A lone phenylalanine is the only aromatic residue in this site on a DUF721 domain-containing protein from Bacteria candidate phyla. It sits on a helix, among aliphatic, polar and charged neighbors, with a loop nearby.

Target sequence: MRKMKSFQELARKTLSQKFQGDRMLGSLALKVVKAFLGIKKKADHLVGEEEITGYLRFQTLFLKTSDQNYKIILFREKQKLLAAINEQFQALGYPQRVEDLRFK

Starting nanobody (VHH): QVQLVESGGGLVQPGGSLRLSCAASRSIAGMVVVGWYRQAPGKERESVASHFTAFDPDYADSVKGRFTISRDNAKNTVYLQMNSLKPEDTAVYYCTTYDIIEFKKSWGQGTQVTVSS

Computed backbone of the complex, before any changes:
Amino acid sequence: MRKMKSFQELARKTLSQKFQGDRMLGSLALKVVKAFLGIKKKADHLVGEEEITGYLRFQTLFLKTSDQNYKIILFREKQKLLAAINEQFQALGYPQRVEDLRFK
Amino acid sequence: QVQLVESGGGLVQPGGSLRLSCAASRSIAGMVVVGWYRQAPGKERESVASHFTAFDPDYADSVKGRFTISRDNAKNTVYLQMNSLKPEDTAVYYCTTYDIIEFKKSWGQGTQVTVSS
């Protein structure tokens, strides 16, 4: 039998979901970038956390990597990568969009 | 877990054509990469075609100009149109997808393509 959650649990879950939602969208965008890099390197798996990290702030995905080849490839393909990210956001029902990719 | 089922394989004469289909158990709109691999007896599995959304498809040199990957998101189906088939195209063909939410590559069970006179 399903039990009804308390108002406090529902309120906490709602706030957590909004916070996790912003972090989740940044993680999703970064995963699109990682998948792209994995394909370009012909790797069997996605590029790992130690190779590139990032976060979404407002409408900009900030990326950090020490790999200069990644910076060159990602800068060259920026517009197509933004399109790919936003197509995934749209396909999954998210209204948010990423407008820019920048390196820290 | 997404399930992938390939179909459309068979026996065909050199110079012939086949269209492979890959039906997905759920929406492929969230699959950032779709692709086809093949494995001939005694050989390693090799990428044949792949499509990263928003980019042009990539093809193995051996099939470029003869094979075309496409997808129909409304039907949750990925296709491989194979034209001008050669005996060296004989292999088991596998459909793959990559779901960025699950961060995992999925494979079908494969469909046999045999090109011989």
């Amino acid at each position: 039998m399903r039990k009804m959650k308390s108002f406090q649990e529902l309120a906490r879950k709602t706030l957590s979901q909004k916070f996790q939602g912003d972090r989740m969208l940044g993680s999703l965008a970064l995963k699109v970038v990682k998948a792209f890099l994995g394909i370009k390197k012909k790797a069997d798996h996605l590029v790992g956390e130690e190779e590139i990290t990032g976060y979404l702030r407002f409408q900009t995905l900030f990326l950090k990597t020490s790999d200069q080849n990644y910076k060159i490839i990602l800068f060259r393909e920026k517009q197509k990568l933004l399109a790919a990210i936003n197509e995934q956001f749209q396909a999954l029902g998210y209204p948010q969009r990423v407008e820019d990719l920048r390196f820290k | 877990q997404v399930q992938l089922v390939e179909s459309g394989g068979g026996l065909v004469q050199p110079g012939g054509s086949l269209r492979l289909s890959c039906a997905a158990s759920r929406s492929i709109a969230g699959m950032v990469v779709v692709g086809w691999y093949r494995q001939a007896p005694g050989k390693e599995r090799e990428s044949v075609a792949s499509h990263f959304t928003a980019f042009d498809p990539d093809y193995a040199d051996s099939v470029k100009g003869r094979f075309t990957i496409s997808r129909d998101n409304a039907k949750n189906t990925v296709y491989l149109q194979m034209n001008s088939l050669k005996p060296e195209d004989t292999a088991v063909y596998y459909c793959t997808t990559y779901d960025i939410i699950e961060f995992k590559k999925s494979w079908g069970q494969g469909t046999q393509v045999t090109v011989s006179s």

All structures and effects on binding described here came from computation, not experiment. Residues are numbered sequentially along each chain, not by an antibody scheme.

At the start, the binder's CDR2 covered that phenylalanine, target Phe36, while CDR3 lay against target Leu28, Lys31, Val32, Leu46, Gln88 and Leu92, and CDR1 touched Ile39 and Gln88. Each variant was made from, and compared with, the best design up to that point, called the parent sequence.

## Variant 1: Phe52Leu

Phe52Leu, in CDR2, was predicted to be harmless, with no real gain. The phenylalanine had rested on target Val32, Ala35, Phe36 and Ile39, and leucine kept all but Val32. This hydrophobic patch apparently did not require an aromatic partner. The parent sequence stayed as it was.

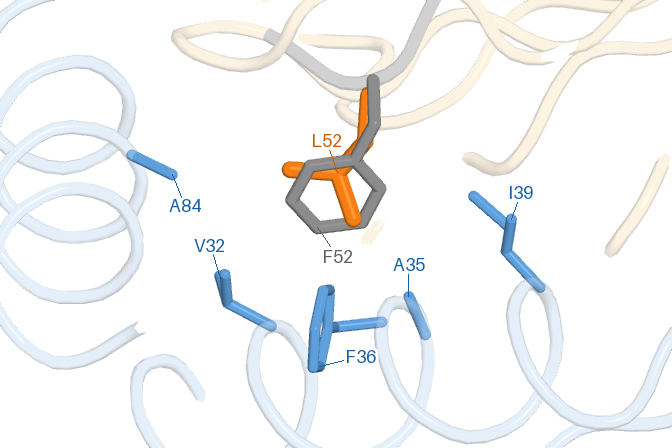
Phe52Leu beside target Val32, Ala35, Phe36 and Ile39, with the old side chain in gray, the new one in orange and target residues in blue. Here and below, any dashes link polar atoms that lie close in one sampled model; some don't hold up in repeat predictions, and the text doesn't count them.

## Variant 2: Val32Thr

With Val32Thr in CDR1, the binder was predicted to bind far worse. Its valine had leaned against target Gln88, whereas the variant could not be placed reliably on the target. Threonine resembles valine in shape but replaces a methyl with a hydroxyl, so the position may need a nonpolar side chain. Valine was retained.

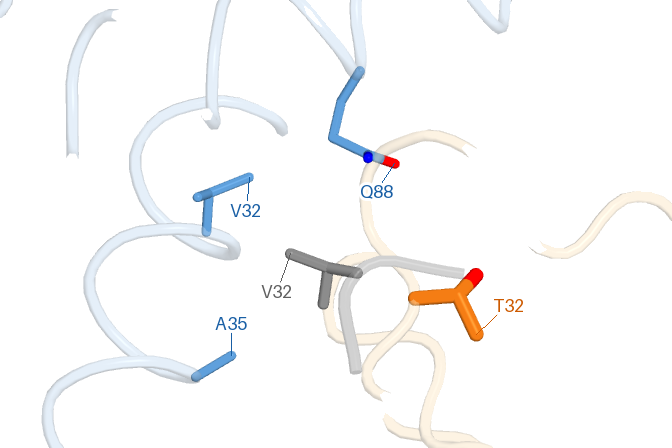
Val32Thr, with the variant laid onto the earlier design's pose, near target Val32, Ala35 and Gln88.

## Variant 3: Phe52Met and Phe103Trp

Phe52Met in CDR2 and Phe103Trp in CDR3 together came out ahead in the prediction. Flexible, nonpolar methionine preserved the contacts with target Val32, Ala35, Phe36 and Ile39. Tryptophan kept target Lys31 and Leu46 and, with its larger ring, also reached Lys34. Binder Val32 now met target Val32 as well. Neither mutation could be credited alone, and both entered the parent sequence.

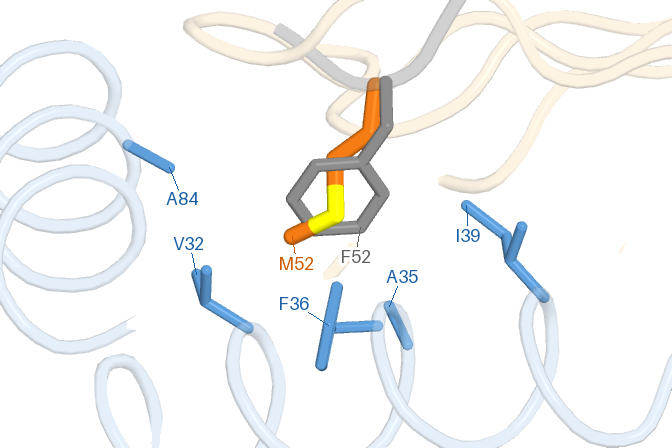
Phe52Met with target Val32, Ala35, Phe36 and Ile39.

## Variant 4: Ile101Arg

Ile101Arg, in CDR3, was computed to be strongly favorable. Isoleucine had touched target Leu28 and Leu92, and arginine kept only Leu92, so its own contacts did not explain the gain.

Elsewhere, binder Ile100 reached target Leu92, the backbone of binder Glu102 hydrogen-bonded to target Lys31, and framework Trp107 met target Asp44. Binder Trp103 left target Lys31, Lys34 and Leu46. Arginine may have favored a different seating of the loop, and it was carried forward.

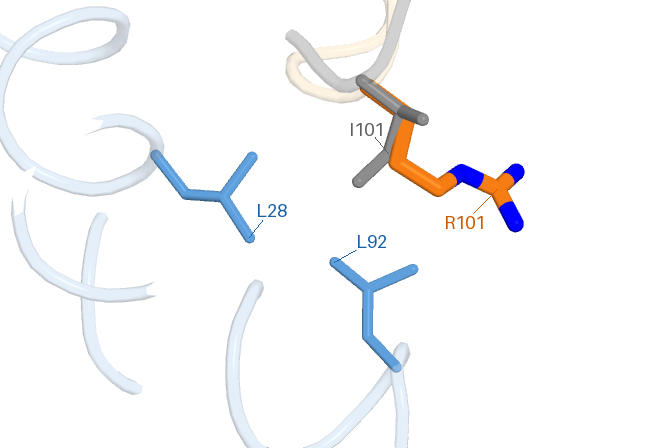
Ile101Arg next to target Leu28 and Leu92.

## Variant 5: Phe55Pro

The CDR2 mutation Phe55Pro came out far behind in the prediction. Phenylalanine had nestled among target Phe36, Glu77, Lys80 and Leu81, but proline made no lasting contact. The hydrogen bonds from binder Thr53 to target Glu87 and from binder Glu102 to target Lys31 also disappeared. Short and rigid, proline probably left this pocket empty and may have distorted the loop. It was discarded.

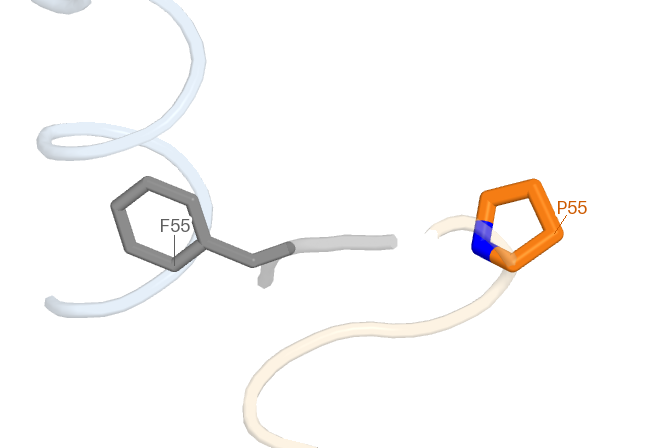
Phe55Pro, with the old binder laid onto the new pose and no target residue close enough to be drawn.

## Variant 6: Ile100Tyr

Ile100Tyr, in CDR3, was predicted to be very harmful. Isoleucine had fitted among target Leu28, Lys31, Val32, Gln88 and Leu92, with a backbone hydrogen bond to Lys31. Tyrosine held on to Leu92 alone, and binder Asp58 lost its salt bridge with target Lys40. The long, flat ring probably could not occupy the same space, and isoleucine stayed.

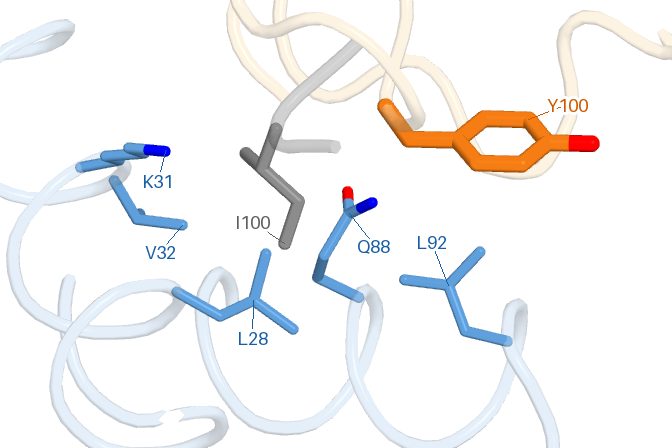
Ile100Tyr among target Leu28, Lys31, Val32, Gln88 and Leu92.

## Variant 7: Gly30Val

Gly30Val, in CDR1, was predicted to be helpful. Glycine, which has no side chain, had only grazed target Gln88. Valine reached target Ala91 and Leu92, and covering that nonpolar helix surface was the likely source of the gain. The mutation joined Met52, Arg101 and Trp103 in the parent sequence.

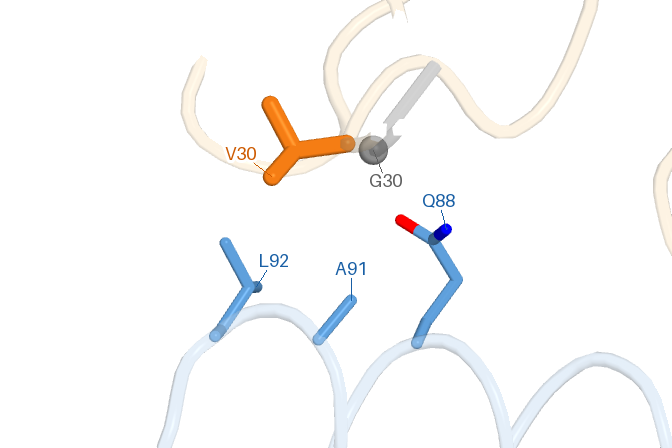
Gly30Val near target Gln88, Ala91 and Leu92.

## Variant 8: Tyr98Pro

The prediction put Tyr98Pro, in CDR3, far behind. Tyrosine had spanned target Lys31, Ala35 and Leu46, and proline had no stable contact. Despite new hydrogen bonds from binder Arg101, the salt bridges from binder Arg45 to target Asp44 and from binder Asp58 to target Lys40 were lost. Either the missing ring or the constrained backbone could have been responsible. Tyrosine was kept.

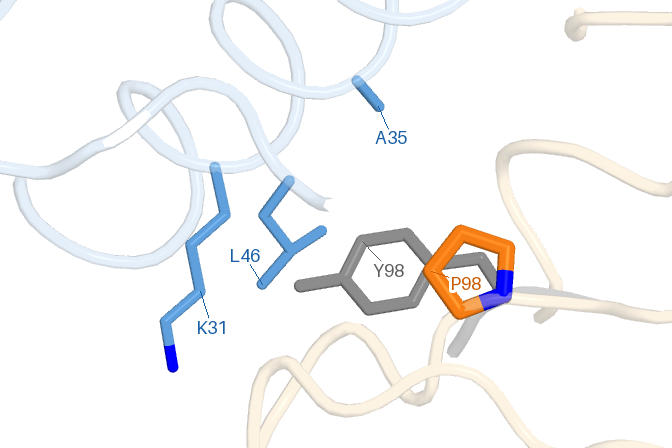
Tyr98Pro with target Lys31, Ala35 and Leu46.

## Variant 9: Met31Tyr and Ala54Tyr

Combining Met31Tyr in CDR1 with Ala54Tyr in CDR2 was computed to be strongly unfavorable. Binder position 31 merely brushed target Gln88 before and after. Tyr54 kept alanine's contacts with target Ala83 and Ala84 and added Glu87. However, binder Val32 lost target Gln88, and framework Tyr37 lost target Ala43 while gaining a hydrogen bond to Asp44. The extra bulk may have shifted the binder, though which tyrosine mattered was unclear. Neither was adopted.

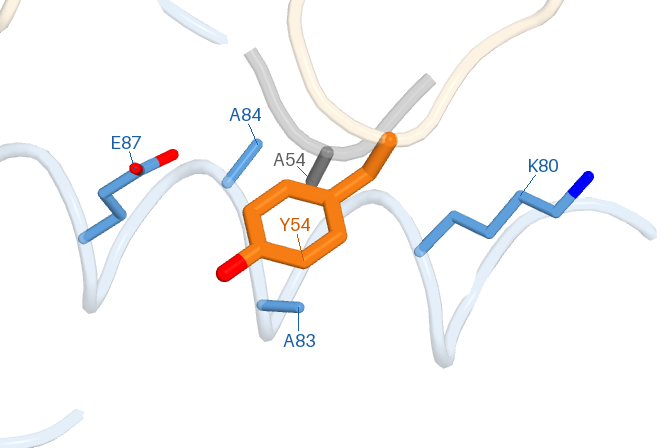
Ala54Tyr beside target Lys80, Ala83, Ala84 and Glu87.

## Variant 10: Phe55Met

Phe55Met came out level with the parent sequence in the prediction. Methionine retained target Phe36, Lys80 and Leu81 but not Glu77, while binder Met52 gained target Ala84. A sizeable nonpolar side chain seemed able to stand in for the ring, lying against the hydrophobic residues and the hydrocarbon stem of the lysine. With nothing gained, phenylalanine remained.

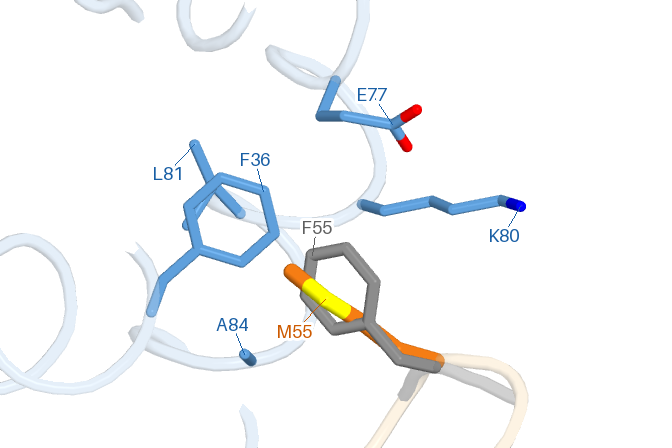
Phe55Met with target Phe36, Glu77, Lys80 and Leu81.

## Variant 11: Thr53Gly and Phe55Asn

A variant carrying Thr53Gly and Phe55Asn, both in CDR2, was predicted to bind much worse. Threonine had touched target Ala84 and hydrogen-bonded to Glu87, whereas glycine only skimmed Glu87. Asparagine contacted target Lys80 and hydrogen-bonded to its backbone, but gave up Phe36, Glu77 and Leu81. Binder Ala54 also left target Ala83 and Ala84. A small polar residue plausibly suited the pocket poorly, although the glycine may have contributed. Both mutations were dropped.

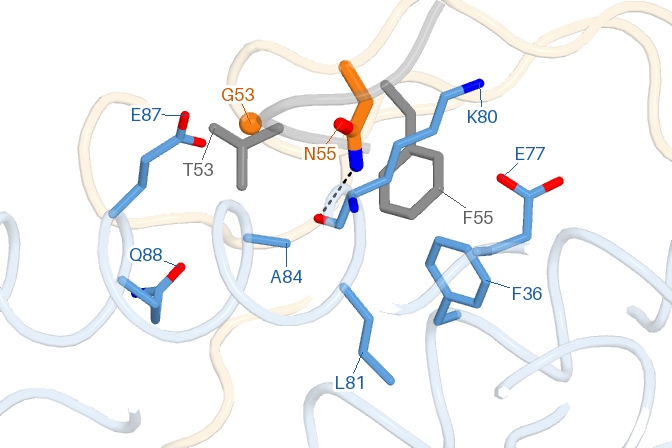
Thr53Gly and Phe55Asn near target Phe36, Lys80, Leu81, Ala84 and Glu87.

## Variant 12: Ile100Ala and Lys105Ala

Ile100Ala and Lys105Ala, both in CDR3, were together predicted to be harmful. Ala100 kept the backbone hydrogen bond to target Lys31 but lost isoleucine's packing against Leu28, Lys31, Val32, Gln88 and Leu92. Lys105 had been at the fringe of target Ala43 and Asp44, and its replacement touched Leu46. Binder Arg45 also lost its salt bridge to target Asp44. An underfilled space at position 100 was a plausible cause, though not an isolated one. The parent sequence was unchanged.

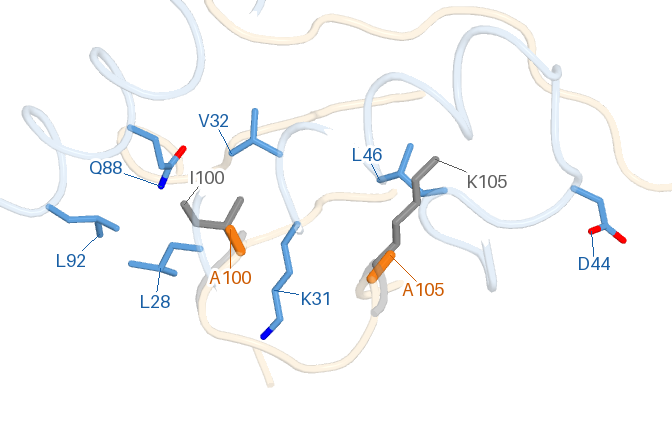
Ile100Ala and Lys105Ala with target Leu28, Lys31, Val32, Asp44, Leu46, Gln88 and Leu92.

## Variant 13: Arg101Phe

For Arg101Phe, the computed effect was large and unfavorable. Both side chains touched target Leu92, so local contacts again offered little explanation. Farther away, binder Tyr37 lost its hold on target Ala43, and the salt bridge between binder Arg45 and target Asp44 broke. Since both isoleucine and phenylalanine trailed arginine, a charged, flexible side chain may suit this position better than a hydrophobic one. Arginine stayed.

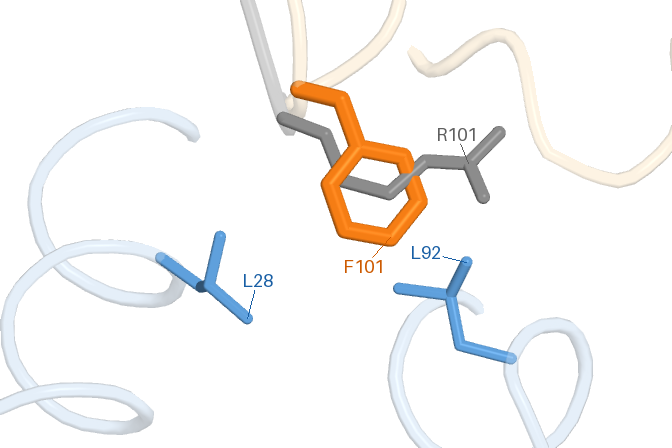
Arg101Phe next to target Leu28 and Leu92.

## Variant 14: Met52Trp and Ala54Gly

The CDR2 pair Met52Trp and Ala54Gly fell far behind in the prediction. In the parent sequence, methionine lay against target Val32, Ala35 and Phe36, and alanine against Ala83 and Ala84. The variant yielded no trustworthy arrangement from which to read new contacts. Tryptophan may have been too large where phenylalanine, leucine and methionine had fitted, or glycine may have loosened the loop. Neither was kept.

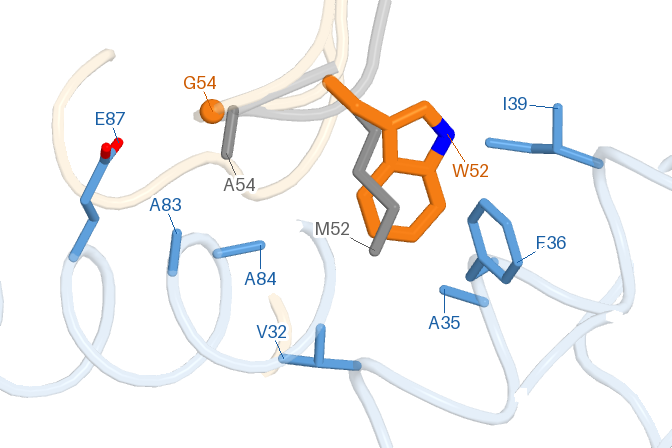
Met52Trp and Ala54Gly with target Val32, Ala35, Phe36, Ala83 and Ala84.

## Variant 15: Phe55Leu

Phe55Leu was computed to be about neutral. Leucine stayed against target Phe36 and Lys80 but lost Glu77 and Leu81. Binder Met52 picked up target Ala84, while binder Thr53 lost both Ala84 and its hydrogen bond to Glu87, suggesting that this bond was dispensable here. As with methionine, nonpolar coverage of Phe36 appeared sufficient. The parent sequence kept phenylalanine.

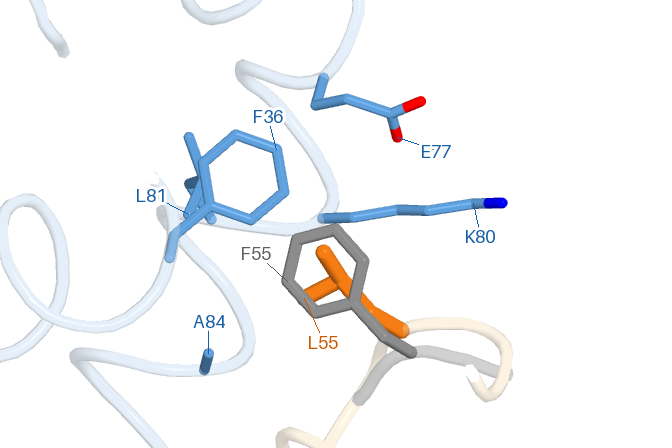
Phe55Leu among target Phe36, Glu77, Lys80 and Leu81.

## Variant 16: Phe55Tyr

With Phe55Tyr, the binder was predicted to bind worse. Tyrosine still touched target Phe36 and Lys80 and formed a hydrogen bond to Glu77, but it lost Leu81, and binder Asp58 lost its salt bridge with target Lys40. Leucine had given up Leu81 without penalty, so the likelier cause was the hydroxyl, which may have displaced the ring or been costly to strip of water. The mutation was not retained.

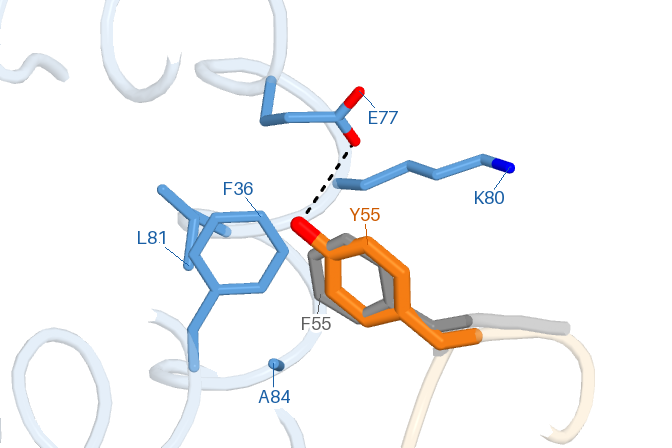
Phe55Tyr with target Phe36, Glu77, Lys80 and Leu81.

## Variant 17: Val30Ile

Val30Ile, in CDR1, was predicted to be harmless but no better. Isoleucine covered target Ala91 and Leu92 as valine had, and added a backbone hydrogen bond to Gln88. Valine was apparently already large enough for this patch, and it remained in the parent sequence.

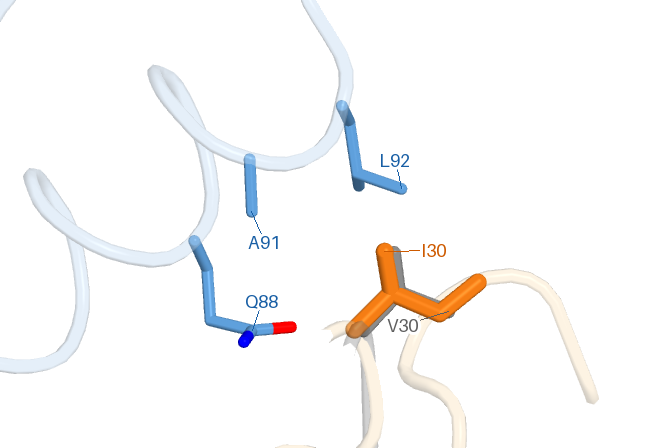
Val30Ile near target Gln88, Ala91 and Leu92.

## The best design and what the target favors

The best design was variant 7, carrying Gly30Val, Phe52Met, Ile101Arg and Phe103Trp. It was predicted to bind far better than the starting nanobody, and its interface was modelled with confidence.

Final sequence: QVQLVESGGGLVQPGGSLRLSCAASRSIAVMVVVGWYRQAPGKERESVASHMTAFDPDYADSVKGRFTISRDNAKNTVYLQMNSLKPEDTAVYYCTTYDIREWKKSWGQGTQVTVSS

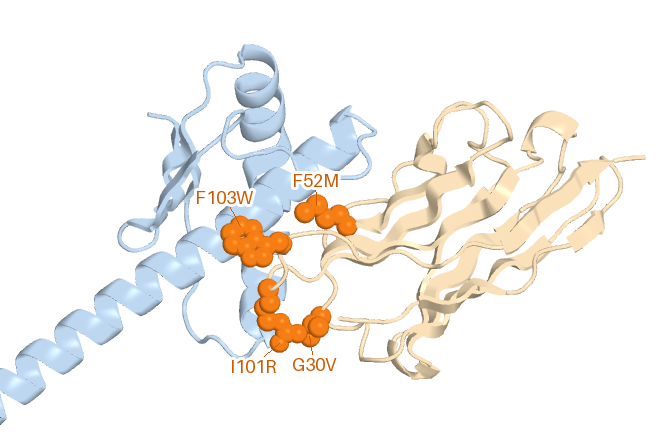
The whole final complex, with the target in pale blue, the binder in pale orange and side chains that differ from the start as orange spheres.

The predictions favored fitted nonpolar side chains against the target's helices. At binder position 55, phenylalanine, methionine or leucine served to cover target Phe36, and the same residues were accepted at position 52. Isoleucine suited position 100, among target Leu28, Val32 and Leu92, while valine or isoleucine at position 30 covered Ala91 and Leu92. Binder Val32 and Tyr98 were best left in place. Arginine was preferred at position 101, for reasons its contacts did not reveal, and Trp103 had no steady contact in the final model.

Polar contacts accompanied this core: binder Asp58 paired with target Lys40 and Lys42, and framework Arg45 and Tyr37 engaged target Asp44 and Ala43. These were never mutated, but several variants that came out behind had lost some of them.

The predictions argued against proline at binder positions 55 and 98, a hydroxyl at 32 or 55, and an aromatic ring at 100 or 101. Shrinking positions 53, 54, 55 or 100, or placing large rings at 31, 52 or 54, also fared poorly in the paired mutations, where blame could not be divided. Overall, the predictions favored filling the target's hydrophobic patches with side chains of the right size over adding bulk or an extra hydrogen bond.